# Antibody recognition of a DUF3805 domain-containing protein

Target, a DUF3805 domain-containing protein from a Gammaproteobacteria bacterium: MKTFESNTWSINLPDDWDEEHDDEGVTLFNPHGSGALEISAVERDEVVDDGFLEFMAAEHLEAGAEPSEVEFGDFEGLEFGYGGDDDNYWREWYLRADNLMLYITYHCPLADEGGEDDEVDAILETLTLL

Starting antibody Fv: VH: QVQLQHSGGGLEQPGGSLRISCAASGFIYGPYSSSWVRQAPGKGLQWVSTISTLTGDEHYADSVRGRFTVSRDTSKNMVYLQMNSLRVEDTALYYCVKSRPRITFWGQGTLVTVSS VL: DIQMTQSPATLSVSPGETVTLSCRASQSISKNLAWYRHKAGQAPMILVSGASTRASGAPARFSGSGYGTEFTLTITSLQSEDFAVYYCLQYLKSPRTFGQGTKVEVK

Predicted complex (target, then binder):
């Protein structure tokens, strides 16, 4: 396991996972795997509450999606999972700790659905507020 | 099946304004960032603008900053490009692009012509 | 802005050949490089992202490599649909910028 640190949060990765920054955020992935985990952060002037998470997830909630309530390390919030007409399997998270919200996505080809889920969950359980 | 349908476009005079739009279908929800890419006659591709999925932050090529505005309506799966203070060099085929790190979808493009 | 320079400008080749296209960045872009194929009358198609990761739906004959400022796209056993213009794109820093393109045409 190795640690990836941002200014406000950190996460542990298997040694064979890699990272890529771009103008949208950070992408974490196994080069020999099938999917990608993408993390973006929003830092607020006030504590992020469940109302703010629901506001950010409004598109899903208004469409009738039923989230799971989850905890991952120092963070807690909402998870949505779905297979799309785009032939991808998606998991999305809206997580909070203090004044920080993390928006996290995982996607892979729909044919590979579930193959990396346990590893992704183990990785997310190491999320730490800095 | 994912499809990006363009609307708007056409002829305008220099200094004028035009709004082009892109409707997405086949996406369950909108995890994709939305961008506009253009190709002027006889030229290569140019990335024009992007609106970030999470923050709604807007990014622009230097040549259009201050004149063009990208926006979206996520409830309707629509992306817009408002083009003000048009110049002849803005004449191009404009593509709507939806993307994530390993997947990208492109619309068919809509033509914008700016001439006097 | 980061300048992307492609070479050659034009490449004349026969079907079935293997070709290599080059792309150079004016400053390091790490591995934040994508390759596109653009056939006349069609929307561009992404082939590679992350310098070497083949995009979903891209044929196996396409492979990319490179890091920093120097990148290549290799096409083995060219097919008829591969006679097109190819673009590299950096996406490390805004604004994203394309190279000027390499036209691959039939000899």
């Amino acid at each position: 396991m190795k640690t990836f640190e941002s200014n406000t949060w950190s996460i542990n990765l298997p040694d064979d996972w890699d990272e890529e920054h771009d103008d949208e955020g950070v992408t974490l992935f196994n080069p020999h795997g099938s999917g990608a985990l993408e993390i973006s952060a929003v830092e607020r002037d006030e504590v992020v509450d469940d109302g703010f998470l629901e506001f950010m997830a409004a598109e899903h909630l208004e469409a009738g999606a039923e989230p799971s309530e989850v905890e991952f390390g120092d963070f807690e919030g909402l998870e949505f999972g779905y297979g799309g007409d785009d032939d991808n399997y998606w998991r999305e998270w809206y997580l909070r700790a203090d004044n920080l919200m993390l928006y996290i996505t995982y996607h892979c080809p729909l044919a590979d659905e579930g193959g990396e889920d346990d590893e992704v969950d183990a990785i997310l359980e190491t999320l730490t507020l800095l | 099946q994912v499809q990006l349908q363009h609307s708007g476009g056409g002829l305008e005079q220099p200094g004028g304004s035009l709004r082009i739009s892109c409707a997405a279908s086949g996406f369950i929800y909108g995890p994709y960032s939305s961008s506009w890419v253009r190709q002027a006659p006889g030229k290569g591709l140019q990335w024009v603008s992007t609106i970030s999925t999470l923050t709604g932050d807007e990014h622009y090529a230097d040549s259009v900053r201050g004149r063009f505005t990208v926006s979206r309506d996520t409830s309707k799966n629509m992306v817009y490009l408002q083009m003000n203070s048009l110049r002849v060099e803005d004449t191009a085929l404009y593509y709507c692009v939806k993307s994530r790190p390993r997947i990208t979808f492109w619309g068919q493009g809509t033509l914008v012509t700016v001439s006097s | 802005d980061i300048q992307m320079t492609q070479s050659p400008a034009t490449l004349s080749v026969s079907p079935g050949e293997t070709v290599t296209l080059s792309c150079r960045a004016s400053q390091s872009i790490s591995k934040n490089l994508a390759w596109y194929r653009h056939k006349a009358g069609q929307a561009p198609m992404i082939l590679v992202s992350g310098a070497s990761t083949r995009a979903s739906g891209a044929p196996a004959r396409f492979s990319g490599s490179g890091y920093g400022t120097e990148f290549t796209l290799t096409i083995t056993s060219l097919q008829s649909e591969d006679f097109a213009v190819y673009y590299c794109l950096q996406y490390l820093k805004s604004p994203r910028t394309f190279g000027q393109g390499t036209k691959v045409e039939v000899k």

HC and LC mark the antibody's heavy and light chains, and unmarked residues belong to the target. Numbering is sequential along each chain and follows no antibody scheme. All structures and outcomes here were computed, and none was measured in the laboratory.

The site combined aromatic and acidic surfaces. In the starting model, CDR-H1 lay against Tyr82, Trp90 and the helix bearing Glu59 and His60, while CDR-H2 met Ser40, Val42, Met56 and Tyr103. CDR-H3 reached Thr27, Glu38, Trp90 and Thr105, and the light chain faced the acidic stretch from Asp18 to Asp23. Each mutant was made from the best design so far, called the template.

## 1. HC Leu54Ile/Arg100Thr

This mutant was predicted to bind far worse and was discarded. HC Leu54 had rested against Val42, Met56 and Tyr103, while HC Arg100 had formed a salt bridge with Glu38, touched Trp90 and hydrogen-bonded to Thr105. Threonine lacks arginine's reach and charge, but the mutant could not be placed reliably, and neither swap could be blamed alone.

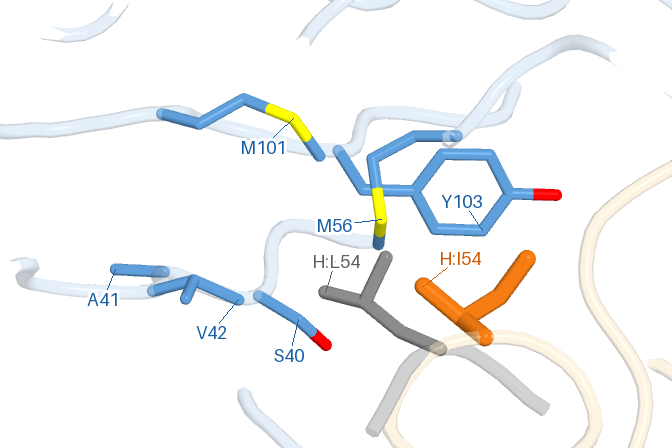
HC Leu54Ile overlaid on the template's pose near Val42, Met56 and Tyr103, with the old side chain gray, the new one orange and target residues blue. Dashes in these pictures mark polar contacts in a single prediction; the text counts only contacts that most of the models share.

## 2. HC Arg102Asn

Predicted affinity fell, and the template stood. HC Arg102 had only grazed Phe29 and His107, and the mutant's binding geometry was uncertain, so the contacts did not explain the loss.

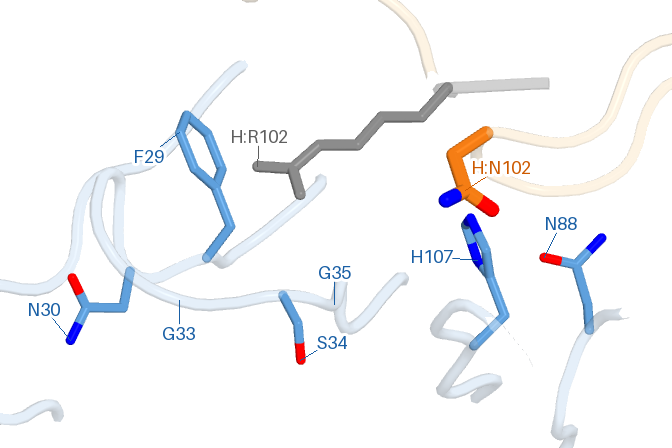
HC Arg102Asn overlaid on the template's pose near Phe29 and His107.

## 3. HC Phe105Val

The swap left predicted binding about the same and was not kept. Valine gave up the ring's contact with Asp86, and HC Leu54 lost touch with Val42. Apparently neither contact contributed much here.

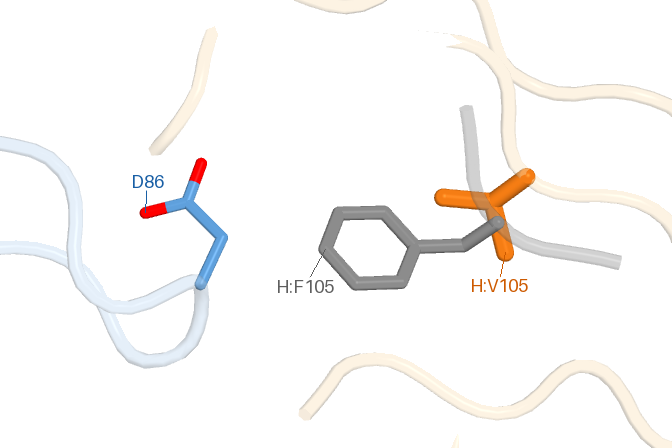
HC Phe105Val beside Asp86.

## 4. HC Pro101Ser

This swap was predicted to boost binding and entered the template. Proline had leaned on Thr27 and Glu38. Serine stayed against Glu38, added a backbone hydrogen bond to it, touched Trp90 and hydrogen-bonded to His107. Unlike proline, serine has a backbone NH and a hydroxyl, which may have suited these polar partners. Hydrogen bonds also appeared from HC Arg100 to Tyr82 and from LC Lys31 to the Glu19 backbone.

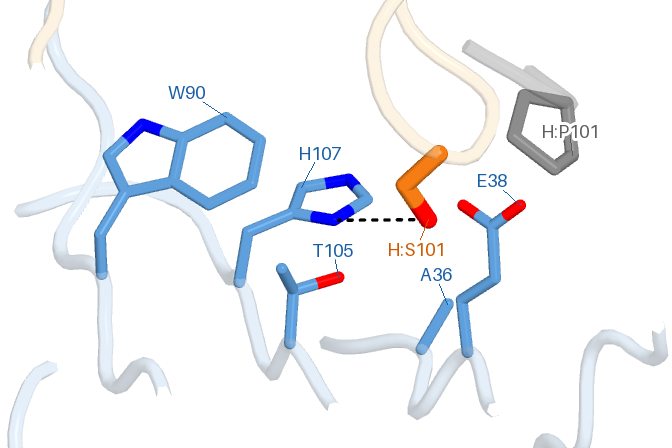
HC Pro101Ser near Glu38, Trp90 and His107, with the earlier binder overlaid on the new pose.

## 5. HC Pro31Ser

Predicted affinity held about level, so proline stayed. It had contacted Tyr94 and Tyr103, whereas serine touched only Tyr103 and made a backbone hydrogen bond to it. The new bond may have offset the lost packing.

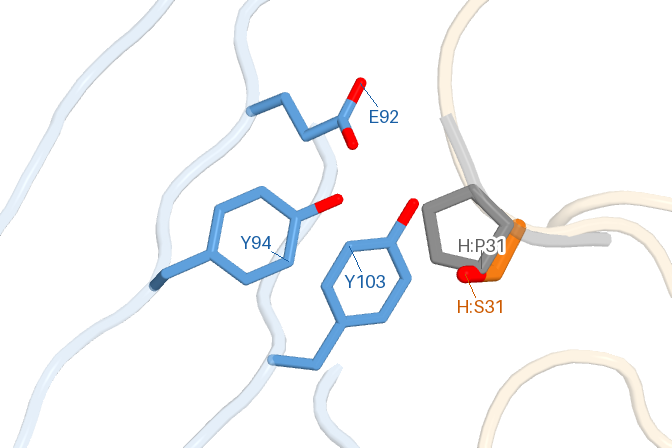
HC Pro31Ser with Glu92, Tyr94 and Tyr103.

## 6. HC Arg102Ile

The mutant was predicted to bind worse and was set aside. Arginine had lain against Thr27, but isoleucine found no lasting partner. HC Ser101 also lost its packing and backbone bond with Glu38, and LC Lys31 its salt bridge with Asp18, suggesting that the β-branched residue disturbed how the loops sat.

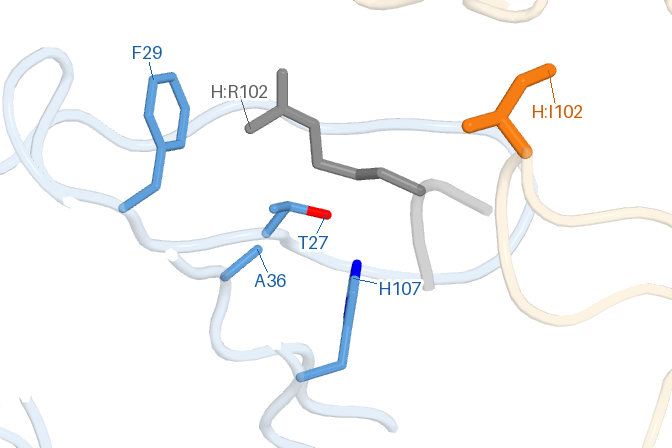
HC Arg102Ile with Thr27, Phe29, Ala36 and His107.

## 7. HC Pro31Leu/LC Lys31Arg

Predicted affinity rose sharply, and both swaps were carried forward. HC Leu31 kept proline's contacts with Tyr94 and Tyr103 and added a backbone hydrogen bond to Tyr103. LC Arg31 preserved the Asp18 salt bridge and Glu20 contact but lost the bond to Glu19. Elsewhere, HC Arg100 met Tyr103, while HC Ser101 left Trp90 and HC Arg102 left Thr27. Combining nonpolar packing with a backbone bond at HC 31 plausibly helped, although the two swaps were not separated.

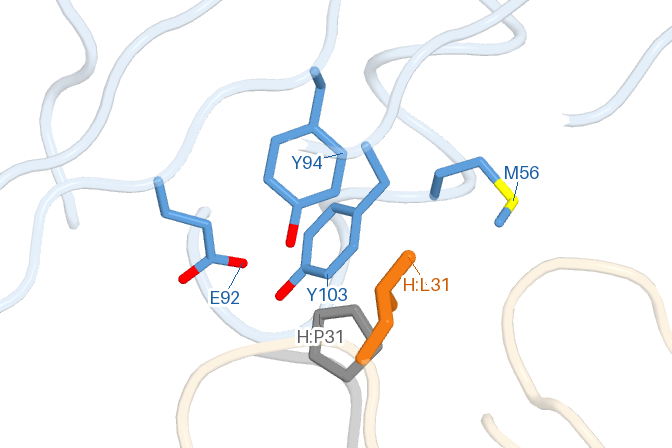
HC Pro31Leu with Met56, Glu92, Tyr94 and Tyr103.

## 8. HC Arg100Phe/LC Arg31Asn

Together these swaps were predicted to diminish binding greatly, and both were dropped. HC Arg100 had contacted Tyr103 and Thr105, and LC Arg31 had paired with Asp18. No dependable complex emerged, but removing two positive charges from an acidic interface was a plausible cause.

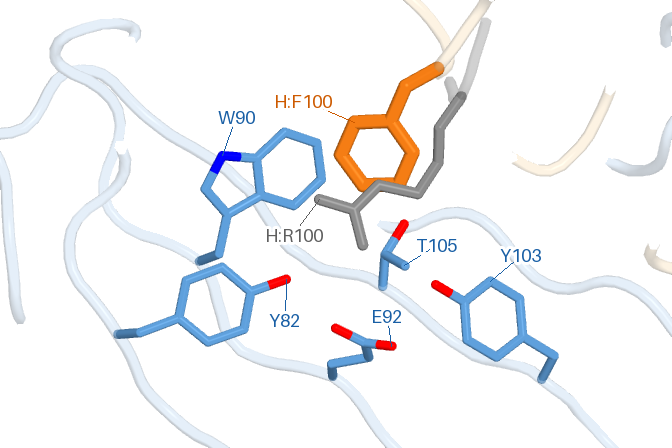
HC Arg100Phe overlaid on the template's pose near Trp90, Glu92 and Tyr103.

## 9. HC Tyr29Phe

The mutant was predicted to bind about as well as the template, which was retained. Contacts with His60 and Tyr82 gave way to a backbone hydrogen bond to Glu59. HC Gly30 also bonded to Glu59, HC Ile28 took up His60, and HC Leu31 traded Tyr94 and its Tyr103 bond for Trp90. The loop seemed to have found a comparable arrangement without the hydroxyl.

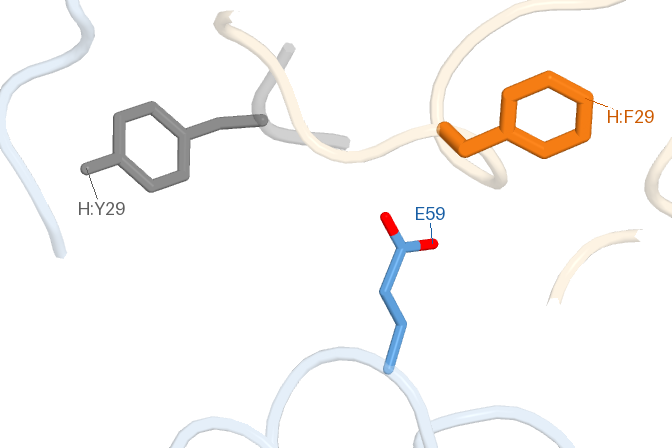
HC Tyr29Phe near Glu59, with the earlier binder overlaid on the new pose.

## 10. HC Arg100Val

Predicted affinity fell steeply, and arginine was kept. Its long side chain had lain along Tyr103 and Thr105, while the valine mutant gave no trustworthy binding geometry. This single swap showed that the position mattered in its own right, probably through reach, charge or hydrogen bonding.

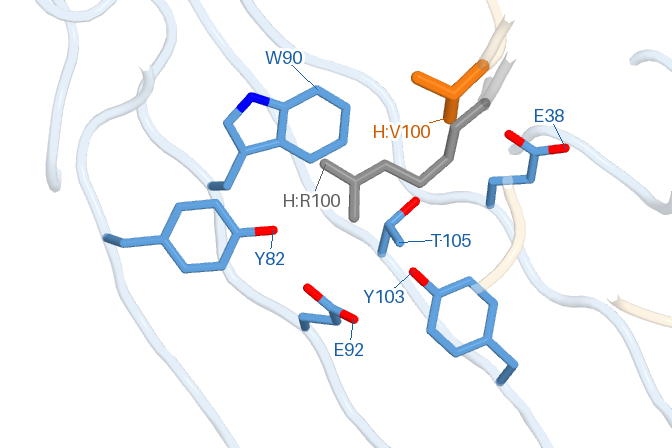
HC Arg100Val overlaid on the template's pose near Glu38, Glu92, Tyr103 and Thr105.

## 11. HC Arg100Ser

Serine was predicted to diminish binding and was not adopted. It replaced arginine's contacts at Tyr103 and Thr105 with a hydrogen bond to Glu38, while HC Leu31 lost Tyr94. That bond, with new contacts from HC Ser101 to Thr27 and HC Arg102 to His107, may explain why serine cost less than valine.

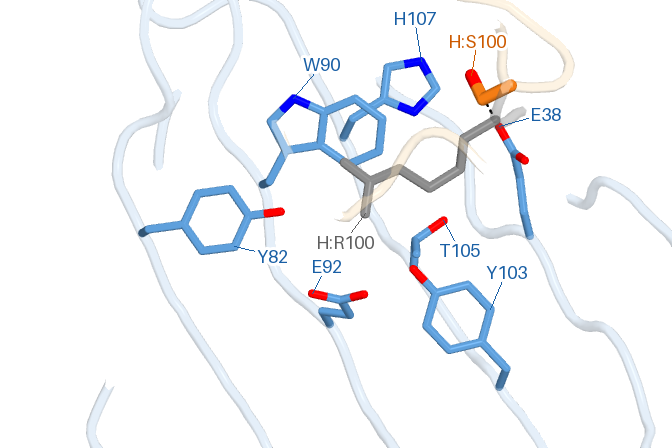
HC Arg100Ser with Glu38, Tyr103 and Thr105.

## 12. HC Leu54Met

Little changed in predicted affinity, and leucine remained. Methionine covered the same Ser40, Val42 and Tyr103 and also reached Ala41. This patch appeared to accept either nonpolar side chain.

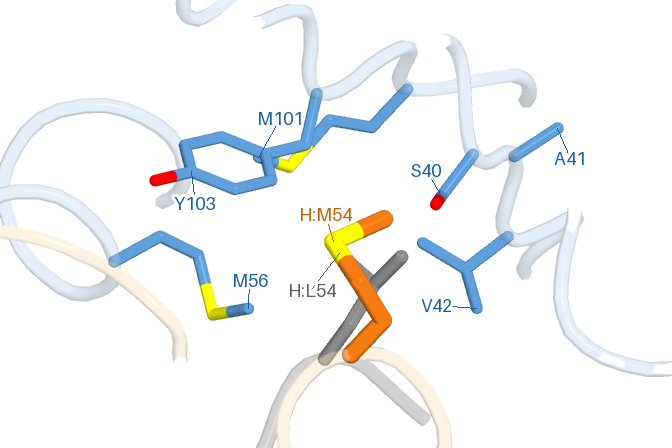
HC Leu54Met with Ser40, Ala41, Val42 and Tyr103.

## 13. HC Gly30Ser/Ser101Leu

The pair left predicted binding essentially unchanged and was not kept. HC Ser30 settled against Glu59, which glycine had only brushed. HC Leu101 still touched Glu38 but lost serine's hydrogen bonds to it, gaining a backbone bond to Glu24 and contacts from Glu24 to Val26. Other contacts shifted too, including loss of the HC Leu31 bond to Tyr103, and gains and losses seemingly cancelled.

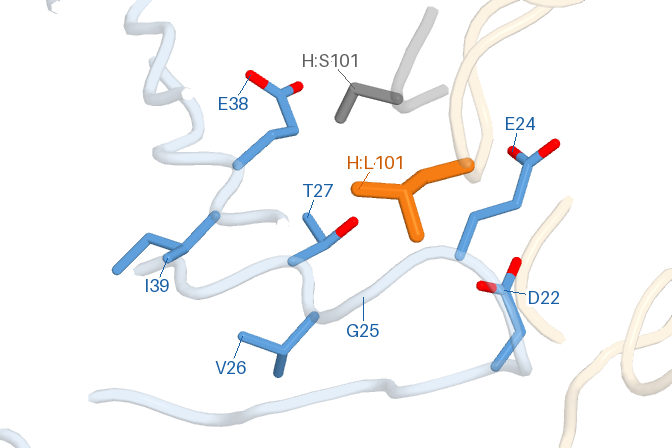
HC Ser101Leu near Glu24, Gly25, Val26 and Glu38, with the earlier binder overlaid on the new pose.

## 14. HC Ile103Val

This mutant was predicted to bind better and became the template. Valine kept isoleucine's contact with Trp90 and added His107, while HC Tyr29 reached Ala63. A side chain one carbon smaller may have let the loop sit closer to the two rings.

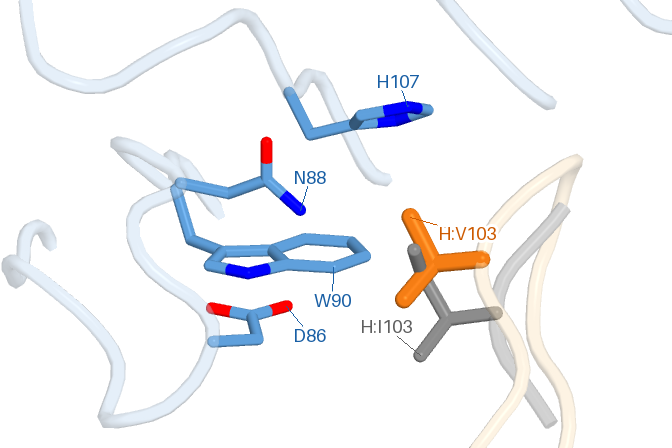
HC Ile103Val with Asp86, Asn88, Trp90 and His107.

## 15. HC Leu31Val

With valine, predicted affinity fell, so leucine stayed. The packing and backbone bond at Tyr103 survived, but the Tyr94 contact vanished, as did a backbone bond from HC Phe27 to Asp85. Valine was probably too short to span both tyrosines.

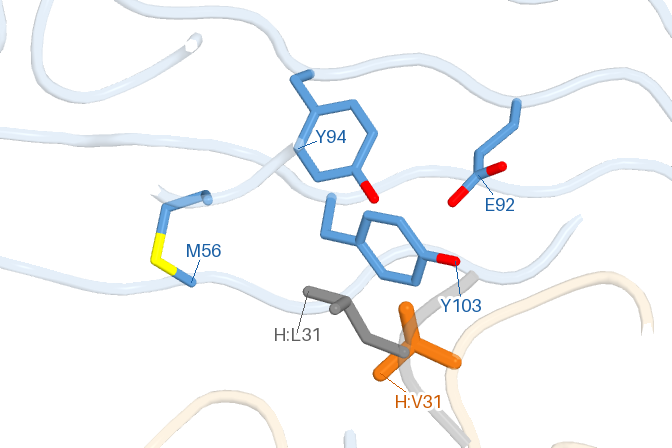
HC Leu31Val with Met56, Glu92, Tyr94 and Tyr103.

## 16. HC Arg102Trp

Tryptophan was predicted to boost binding and joined the template. Arginine had by then formed a salt bridge with Glu20 and touched Phe29. Tryptophan hydrogen-bonded to Glu20 and spread across Glu20, Thr27, Phe29 and Ala36. Its broad ring and NH donor likely supplied a combination that asparagine and isoleucine could not.

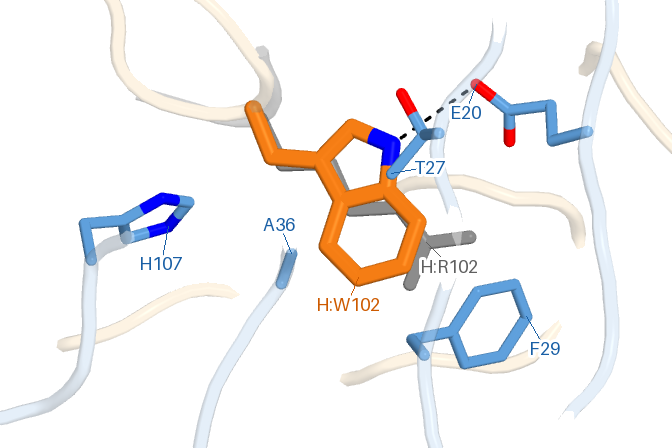
HC Arg102Trp with Glu20, Thr27, Phe29 and Ala36.

## 17. HC Ile28Pro/LC Asn32Ser

The double mutant was predicted to bind worse and was rejected. HC Pro28 met Tyr82 and Gly84, where isoleucine had lacked a stable contact. LC Ser32 kept the bond to the His21 backbone but no longer touched Glu20. HC Phe27 also lost Asp85, and HC Trp102 its bond to Glu20. These losses may have outweighed the gains, including LC Tyr91 contacts with Asp22 and Asp23, but each swap's share was unresolved.

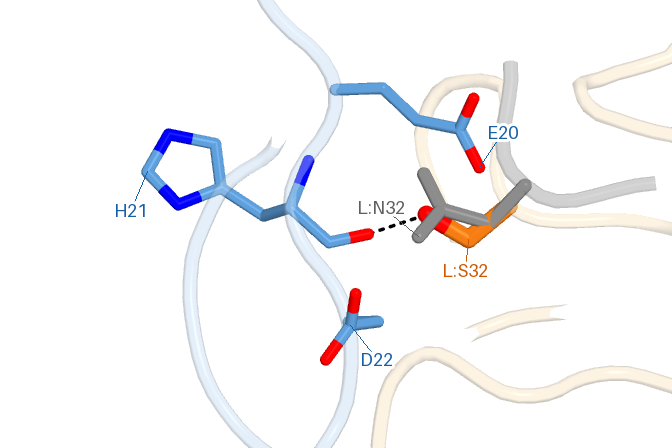
LC Asn32Ser with Glu20, His21 and Asp22.

## The final design and the target's preferences

The best design was mutant 16, which carried HC Pro31Leu/Pro101Ser/Arg102Trp/Ile103Val and LC Lys31Arg. It was predicted to bind far better than the starting antibody, and its interface was modelled with confidence.

Final Fv: VH: QVQLQHSGGGLEQPGGSLRISCAASGFIYGLYSSSWVRQAPGKGLQWVSTISTLTGDEHYADSVRGRFTVSRDTSKNMVYLQMNSLRVEDTALYYCVKSRSWVTFWGQGTLVTVSS VL: DIQMTQSPATLSVSPGETVTLSCRASQSISRNLAWYRHKAGQAPMILVSGASTRASGAPARFSGSGYGTEFTLTITSLQSEDFAVYYCLQYLKSPRTFGQGTKVEVK

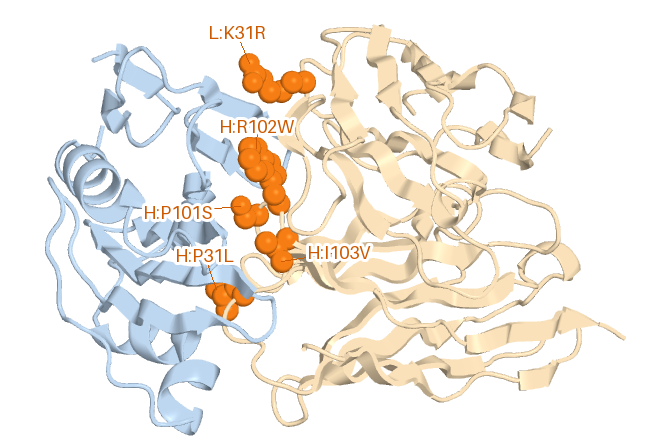
The final complex, with the target pale blue, the antibody pale orange and side chains that differ from the start as orange spheres.

The predictions favored an interface built around CDR-H3. HC 100 was best as arginine, which in the final model lay among Tyr82, Trp90 and Tyr103 and paired with Glu92. Beside it they preferred serine to proline at HC 101 against Glu38, a broad hydrogen-bonding ring at HC 102 over Glu20 and Phe29, and compact valine at HC 103 against Trp90 and His107.

Around that core, they favored leucine at HC 31 to span Tyr94 and Tyr103, together with arginine at LC 31 facing Asp18. Leucine and methionine served about equally at HC 54, and HC 29 and HC 105 tolerated the swaps tried. The predictions argued against replacing HC Arg100, putting asparagine or isoleucine at HC 102, shortening HC Leu31 to valine, and combining HC Pro28 with LC Ser32.